# A nanobody on the helices of a rubrerythrin-like protein

The nanobody covered a mostly helical surface, along with a loop near the target's C-terminus. Glutamates were plentiful there, mixed with a few basic, aromatic and aliphatic side chains. The target was a rubrerythrin diiron-binding domain-containing protein from Candidatus Wirthbacteria, possibly just one domain of it.

Target sequence: MTDALHTAIENAIDAEIRIRDFYLSAVGKVESDLSRDVLKFLAAQEMRHIADIQDFHKSIDGALIQFNLDERIAVVTRDKAREFFGQHRKDFEATVDASPHDVEIYRLALAMEKNGYTFYHTQAQAAVDERARRLFSFLEAEEIEHYELIENISAFFLDPVGWNTKEEKWFFEG

Starting nanobody: DVQLVESGGGLVQPGGSLRLSCAASESDFFLMRSAWYRQGPGEQRELVAVIIFDRRLRYADSVKGRFTISRDNAKNMVYLLMSNLRPEDTAVYYCNRNRGSPWGQGTQVTVSS

Structure prediction before any mutation:
């Protein structure tokens, strides 16, 4: 394993931890119960990514022989988000008041996800190791899904009535 | 604050075409998301078309197959090519990346026989 790859993996883990911790700390700062559930969901996605990156690191050092990259990159945020929306559909439909305080927290989240996308895009383009390229490309795609999800959620909290009556809520269906 | 400038609107007959253009005062404003919205008389502003990270294109059902969003990275411009225009496409059209950013003046599109 090259020094460049080792550094990229450490930076990836640090970045994922920082955004996970942002989501967890924000749970106590939002005013909406639905926002709390969204932030916990986002933190769970970051926790999964942290584990995937850590396990990949161990696998290239021979410390985790049963790591299967194909199985890990098959678990995608978009599928988990569809399940989340399904479980909370009535809560979304019942909400009529905007939560502008919570919207600002999601604006900060968007900036963090943009930085994550840029990082993984750069790492995927620079990767020499094919398995590392596949992992970073997957994480790049996941940051796009996170950004798209948060953008949709921010639109909801800005105007829940408009969101429920316009095509924006179906953005992730297809 | 970012400044958004829409242009290319006008009066056109049904079945006609127009190309709308958009510039932002910040060169990376559209990096993550570029979108066109419209607001008809007495209506709420609605999403028409979006590009996400140069990877995913989506359109409102009412314009699918007739409108095309595109971006020219060399010119830092976002476009909406509108074809087969209908009277119900009459609206002020706005570019943005999301609903939470400041809006420009928009560009009026009027489709009438």
């Amino acid at each position: 394993m090259t020094d460049a790859l080792h550094t990229a993996i450490e930076n990836a883990i640090d970045a994922e931890i920082r955004i996970r911790d942002f989501y967890l700390s924000a749970v106590g700062k939002v005013e909406s119960d639905l926002s709390r559930d969204v932030l916990k969901f986002l933190a769970a996605q970051e926790m999964r990514h942290i584990a995937d990156i850590q396990d990949f690191h161990k696998s290239i050092d021979g410390a985790l022989i049963q790591f299967n990259l194909d199985e890990r990159i098959a678990v995608v945020t978009r599928d988990k988000a569809r399940e989340f929306f399904g479980q909370h559909r009535k809560d979304f439909e019942a909400t009529v008041d905007a939560s502008p305080h919570d919207v600002e927290i999601y604006r900060l989240a968007l900036a963090m996800e943009k930085n994550g996308y840029t990082f993984y895009h750069t790492q995927a383009q620079a990767a020499v190791d094919e398995r590392a390229r596949r992992l970073f490309s997957f994480l790049e795609a996941e940051e796009i899904e996170h950004y798209e999800l948060i953008e949709n959620i921010s639109a909801f909290f800005l105007d829940p009535v408009g969101w429920n009556t316009k095509e924006e809520k179906w953005f992730f269906e297809g | 604050d970012v400044q958004l400038v829409e242009s290319g609107g006008g009066l056109v007959q049904p079945g006609g075409s127009l190309r709308l253009s958009c510039a932002a005062s910040e060169s990376d404003f559209f990096l993550m998301r570029s979108a066109w919205y419209r607001q008809g008389p007495g209506e709420q502003r609605e999403l028409v078309a979006v590009i996400i990270f140069d990877r995913r294109l989506r359109y409102a059902d009412s314009v699918k197959g007739r409108f095309t969003i595109s971006r020219d990275n060399a010119k830092n411009m976002v476009y909406l090519l509108m074809s087969n225009l209908r009277p119900e496409d009459t609206a002020v059209y706005y570019c943005n990346r999301n609903r939470g950013s400041p809006w420009g003046q928009g560009t009026q599109v009027t489709v009438s026989s």

All structures and outcomes here came from a prediction model, and no binding was measured. Residues are numbered sequentially along each chain, with no antibody numbering scheme. Mutations were always in the nanobody, and each design was compared with the parent sequence, meaning the best one up to that point.

## The CDR3 edge and the target's tail

The first design carried Gly100Lys, in CDR3, where the glycine had only grazed the target's Arg107 and Leu158. Predicted binding was weaker, and the model could not place the nanobody reliably. A positive charge near the target's Arg107 may have been unwelcome. The starting sequence remained the parent.

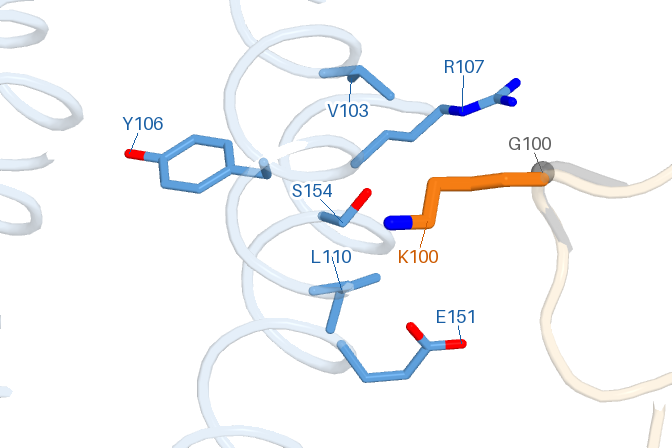
Gly100Lys laid onto the parent's pose near target Arg107 and Leu110, with the old residue gray, the new one orange and target residues blue. These views use one predicted model apiece and draw its polar contacts as dashes; the text follows the consensus of the predictions, so the two can differ.

Next came Val50Ala/Ser101Glu. Val50, in CDR2, had rested against Phe171 in the target's tail, while Ser101 had no consistent partner. Predicted binding became much stronger, and this design became the parent sequence. Ala50 made no lasting contact, and Glu101 just brushed the target's Arg107. Elsewhere, the nanobody's Leu31 met target Tyr117 and its Arg99 met target Leu158, while its Arg55 lost a salt bridge to target Glu140. The pair may have let the nanobody settle differently, but neither mutation could be credited alone.

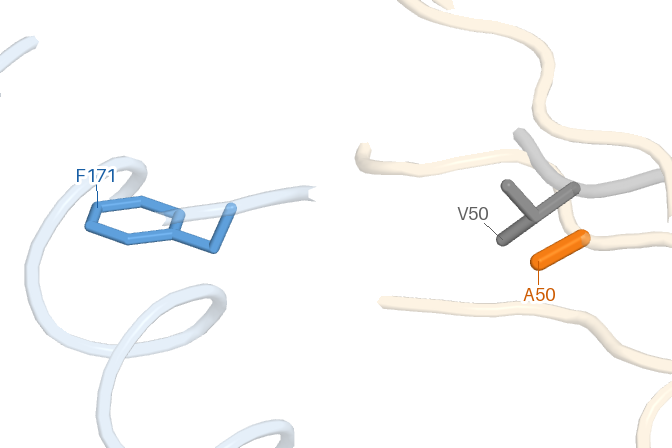
Val50Ala beside the target's Phe171.

## The middle of the interface

Asn98Tyr replaced a CDR3 asparagine that lay against the target's Glu151. Predicted binding was far weaker, with no dependable arrangement of the two proteins. The aromatic ring was probably too large for a space that had held a compact amide.

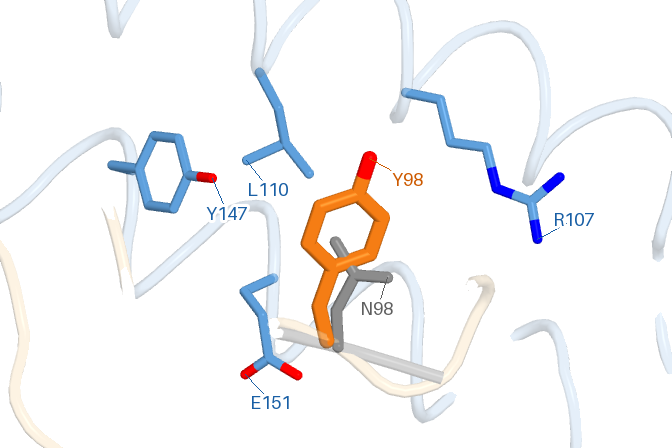
Asn98Tyr among target Arg107, Leu110, Tyr147 and Glu151.

In CDR2, Ile52Val shortened a side chain that touched the target's Glu148 and Trp170. Predicted binding was essentially unchanged, and the parent kept its isoleucine. Valine still reached Glu148 but no longer Trp170, suggesting that the tryptophan contact contributed little.

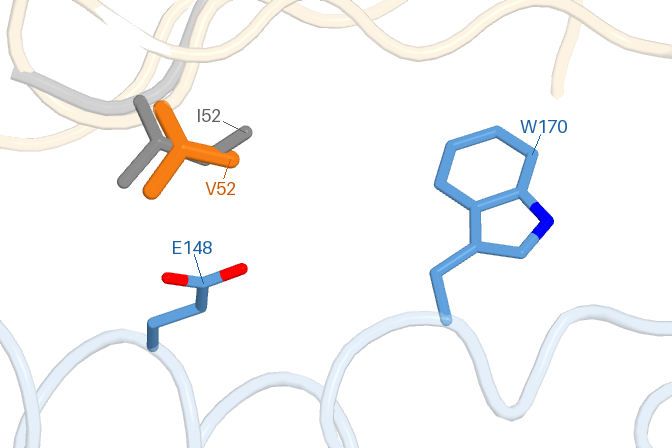
Ile52Val next to the target's Glu148 and Trp170.

Arg33Pro altered a CDR1 arginine that leaned on the target's Glu151 and formed a salt bridge with it. The result was much weaker predicted binding and an uncertain docking position. Proline removed the positive charge and would also have constrained the backbone, so either effect could have been responsible.

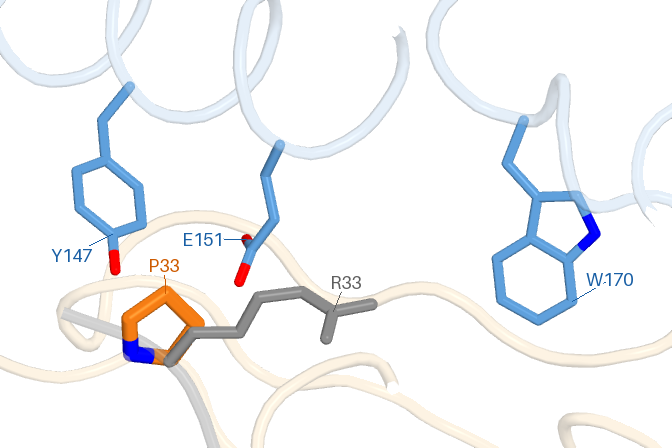
Arg33Pro with target Tyr147, Glu151 and Trp170.

## Across the three binding loops

Leu31Met/Phe53Arg/Arg56Asn changed CDR1 and CDR2 together. Leu31 had touched the target's Tyr117, and Phe53 both Tyr117 and Ile144. Arg56 had formed salt bridges with target Glu145 and Glu148, though it also sat near the like-charged Arg78. Predicted binding fell sharply, and the model found no convincing complex. Putting a charge on a hydrophobic patch and removing salt bridges were both plausible causes, which this design could not separate.

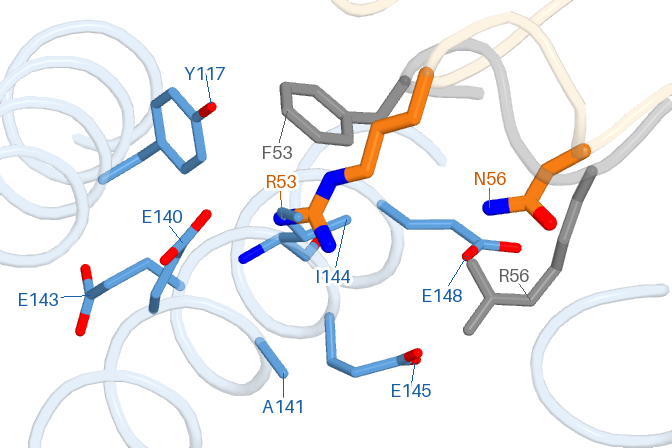
Phe53Arg and Arg56Asn laid onto the parent's pose, near target Tyr117, Ile144, Glu145 and Glu148.

In Phe30Tyr/Arg33Pro/Asn98Gly, the phenylalanine had no regular contact, whereas Arg33 and Asn98 both met the target's Glu151. This combination was predicted to bind much more weakly, and its placement was unreliable. Arg33Pro had been very costly by itself, so little could be learned about the other two mutations.

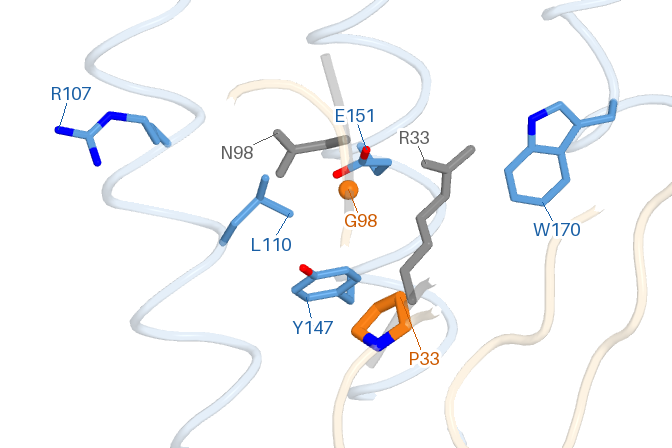
Arg33Pro and Asn98Gly around the target's Tyr147 and Glu151.

Asp28Asn/Arg33Trp/Gly100Arg followed. Asp28 had held the target's Lys114 through a salt bridge and a backbone hydrogen bond, Arg33 had paired with target Glu151, and Gly100 had skimmed target Arg107. Far weaker binding was predicted, again without a settled pose. The design removed charged partners for Lys114 and Glu151 and brought an arginine near Arg107, any of which might have hurt.

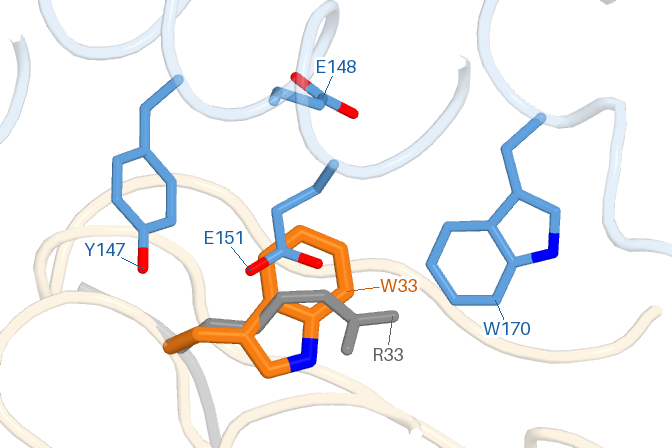
Arg33Trp near target Tyr147, Glu148, Glu151 and Trp170.

Asn98Tyr/Arg99Trp put two aromatic rings into CDR3. Asn98 had adjoined the target's Glu151, while Arg99 had lain along target Leu158 and made a salt bridge with target Glu168. Predicted binding weakened greatly, leaving no trustworthy contacts to inspect. The tryptophan did not rescue Asn98Tyr, but its own effect remained unknown.

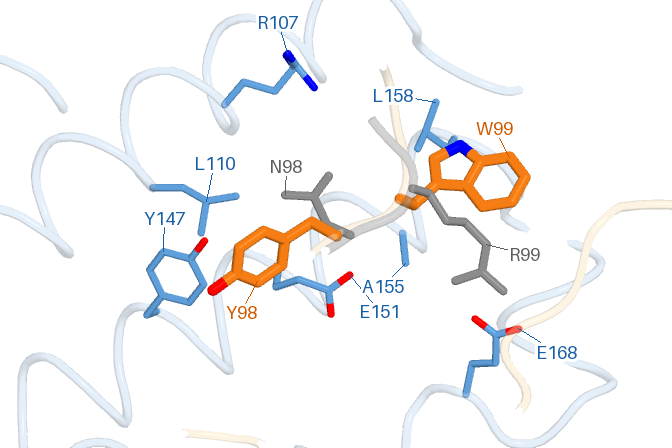
Asn98Tyr and Arg99Trp laid onto the parent's pose, near target Glu151, Leu158 and Glu168.

Arg33Gln exchanged the salt-bridging partner of the target's Glu151 for a neutral, polar side chain. Predicted binding was much weaker, and the nanobody's position became uncertain. Glutamine can form hydrogen bonds and lacks proline's backbone constraint, so the likeliest common explanation at this position was the loss of arginine's charge and reach.

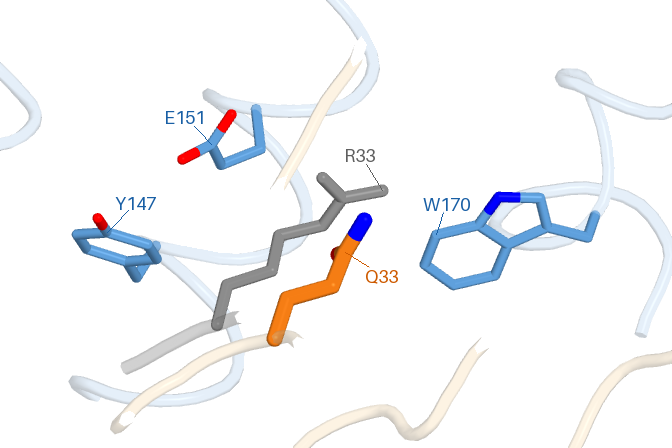
Arg33Gln beside target Tyr147, Glu151 and Trp170.

## Around the target's lysine and tyrosines

Phe53His/Arg97Glu/Gly100Glu came next. Phe53 had covered the target's Tyr117 and Ile144, Arg97 had sat close to the similarly charged target Lys114, and Gly100 had lightly touched target Arg107. Predicted binding was stronger, making this the new parent sequence.

His53 kept the phenylalanine's contacts and added a hydrogen bond to Tyr117. Glu97 formed a salt bridge with Lys114 and a hydrogen bond with target Tyr147, while Glu100 lay against Arg107. The nanobody's Asn98 shifted from Glu151 to target Leu110 and Tyr147, and its Asp28 and Arg99 lost their salt bridges to target Lys114 and Glu168, respectively. Turning repulsion into attraction at position 97 was an appealing explanation, although no design isolated it.

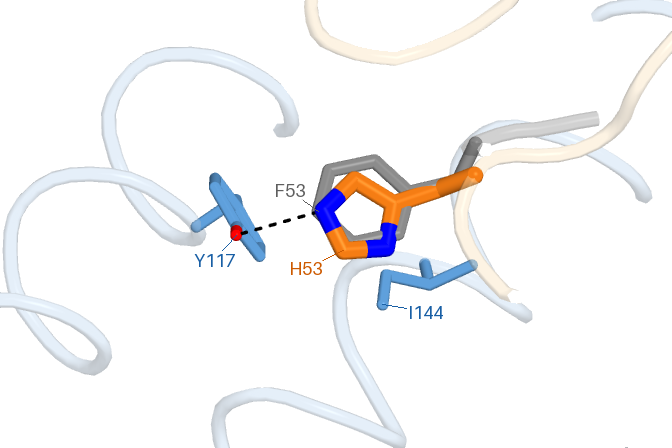
Phe53His against the target's Tyr117 and Ile144.

Phe29Asp/Glu97Asp changed a phenylalanine at the fringe of the target's Lys114 and the glutamate that linked Lys114 and Tyr147. Predicted binding dropped steeply, and no reliable pose emerged. Aspartate kept the charge at position 97 but may have been too short to reach both partners. Alternatively, losing Phe29 may have disturbed the shape of CDR1.

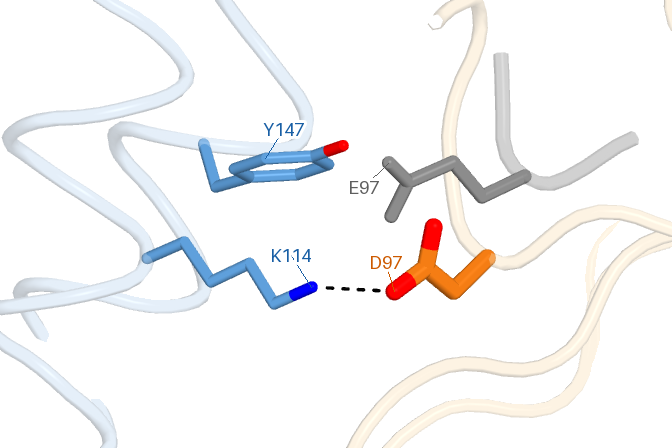
Glu97Asp with the target's Lys114 and Tyr147.

Leu31Val/Arg58Leu/Asn98Trp touched all three loops. Leu31 had contacted the target's Lys114 and Tyr117, and Arg58 had rested on target Trp170 near the like-charged Arg78. Asn98 had touched target Leu110 and hydrogen-bonded to target Tyr147. The prediction was for much weaker binding, with the complex poorly defined. A large ring at position 98 was a natural suspect after Asn98Tyr, though the other mutations could have contributed.

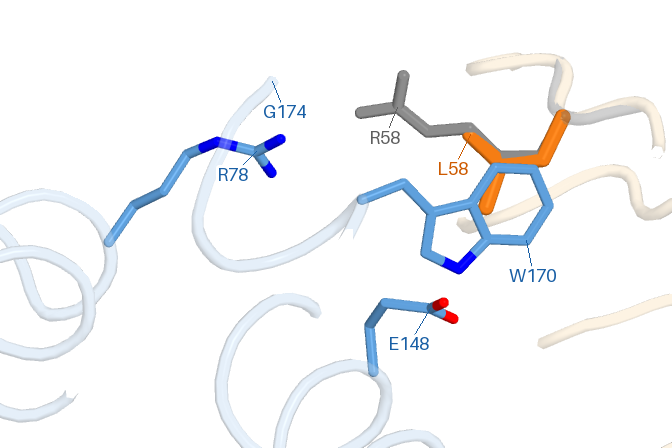
Arg58Leu laid onto the parent's pose, near target Arg78, Glu148 and Trp170.

His53Trp enlarged the ring that sat on the target's Tyr117 and Ile144 and hydrogen-bonded to the tyrosine. Predicted binding was far weaker. Yet tryptophan kept those same interactions, with only some reshuffling around Glu167 and Glu168 in the target's tail. The contacts did not explain the loss, though the extra bulk may have fitted less comfortably than phenylalanine or histidine.

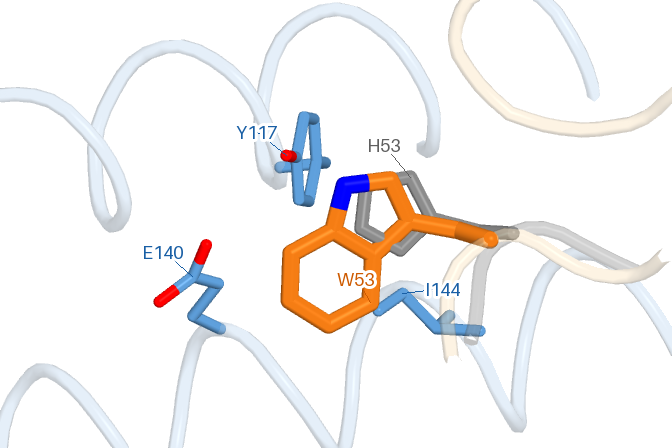
His53Trp near target Tyr117, Glu140 and Ile144.

## The patch beside the target's Arg107

Glu100Phe replaced the glutamate that lay against the target's Arg107. Stronger binding was predicted, and the mutation was kept. Phe100 retained Arg107 and also reached target Val103, Leu110 and Ser154. Elsewhere, the nanobody's Arg99 lost a salt bridge to target Glu167. The ring probably covered a partly hydrophobic patch that glycine and glutamate had left open, and aromatic rings can also sit favorably beside arginine. That would fit the earlier result with lysine, which offered a like charge and no flat surface.

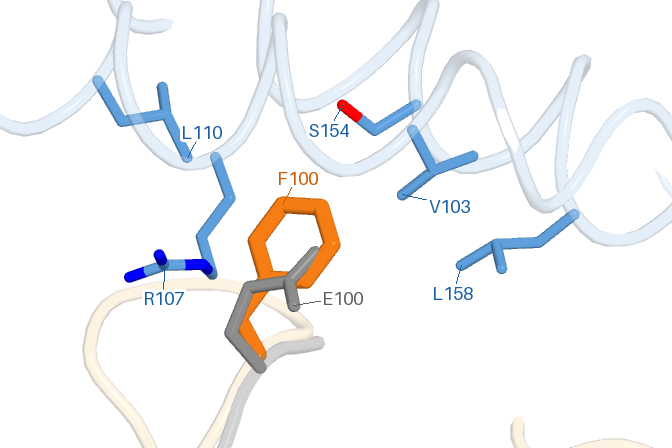
Glu100Phe among target Val103, Arg107, Leu110, Ser154 and Leu158.

## What this surface asks of a binder

The best design overall carried Val50Ala/Phe53His/Arg97Glu/Gly100Phe/Ser101Glu. Its predicted binding was much stronger than that of the starting nanobody, and its interface was modelled with confidence.

Final nanobody: DVQLVESGGGLVQPGGSLRLSCAASESDFFLMRSAWYRQGPGEQRELVAAIIHDRRLRYADSVKGRFTISRDNAKNMVYLLMSNLRPEDTAVYYCNENRFEPWGQGTQVTVSS

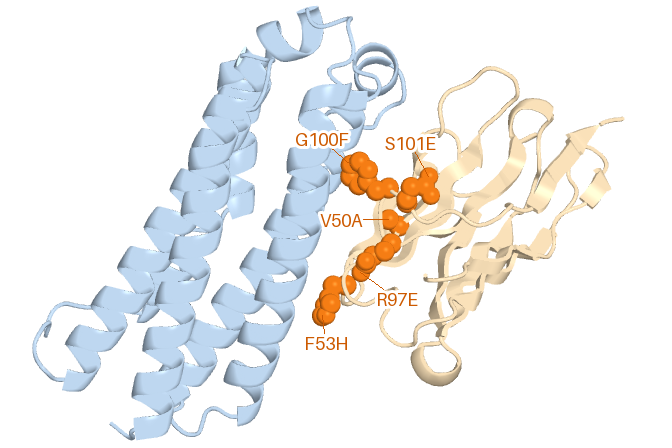
The final complex, with the target pale blue, the nanobody pale orange and side chains that differ from the start as orange spheres.

The predictions favored matching charges locally. Arginine at nanobody position 33 served the target's Glu148 and Glu151, and every design that replaced it fared far worse. Glutamate at 97 suited the target's Lys114 and Tyr147, while arginines at 56 and 99 met further target glutamates. The evidence for those three positions came from contacts and combined mutations, so it was less direct.

Shape mattered too. The predictions favored phenylalanine at nanobody position 100, over the target's Val103, Arg107 and Leu110, and a modest ring such as histidine at 53, on target Tyr117 and Ile144. Compact, polar asparagine suited position 98, while Leu31 and Met32 covered the area around target Lys114. Position 52 accepted isoleucine or valine, and Ala50 and Glu101 were supported only as a pair. The changes to avoid, according to the predictions, were loss of Arg33, tryptophan at 53, large rings at 98 and a positive charge at 100.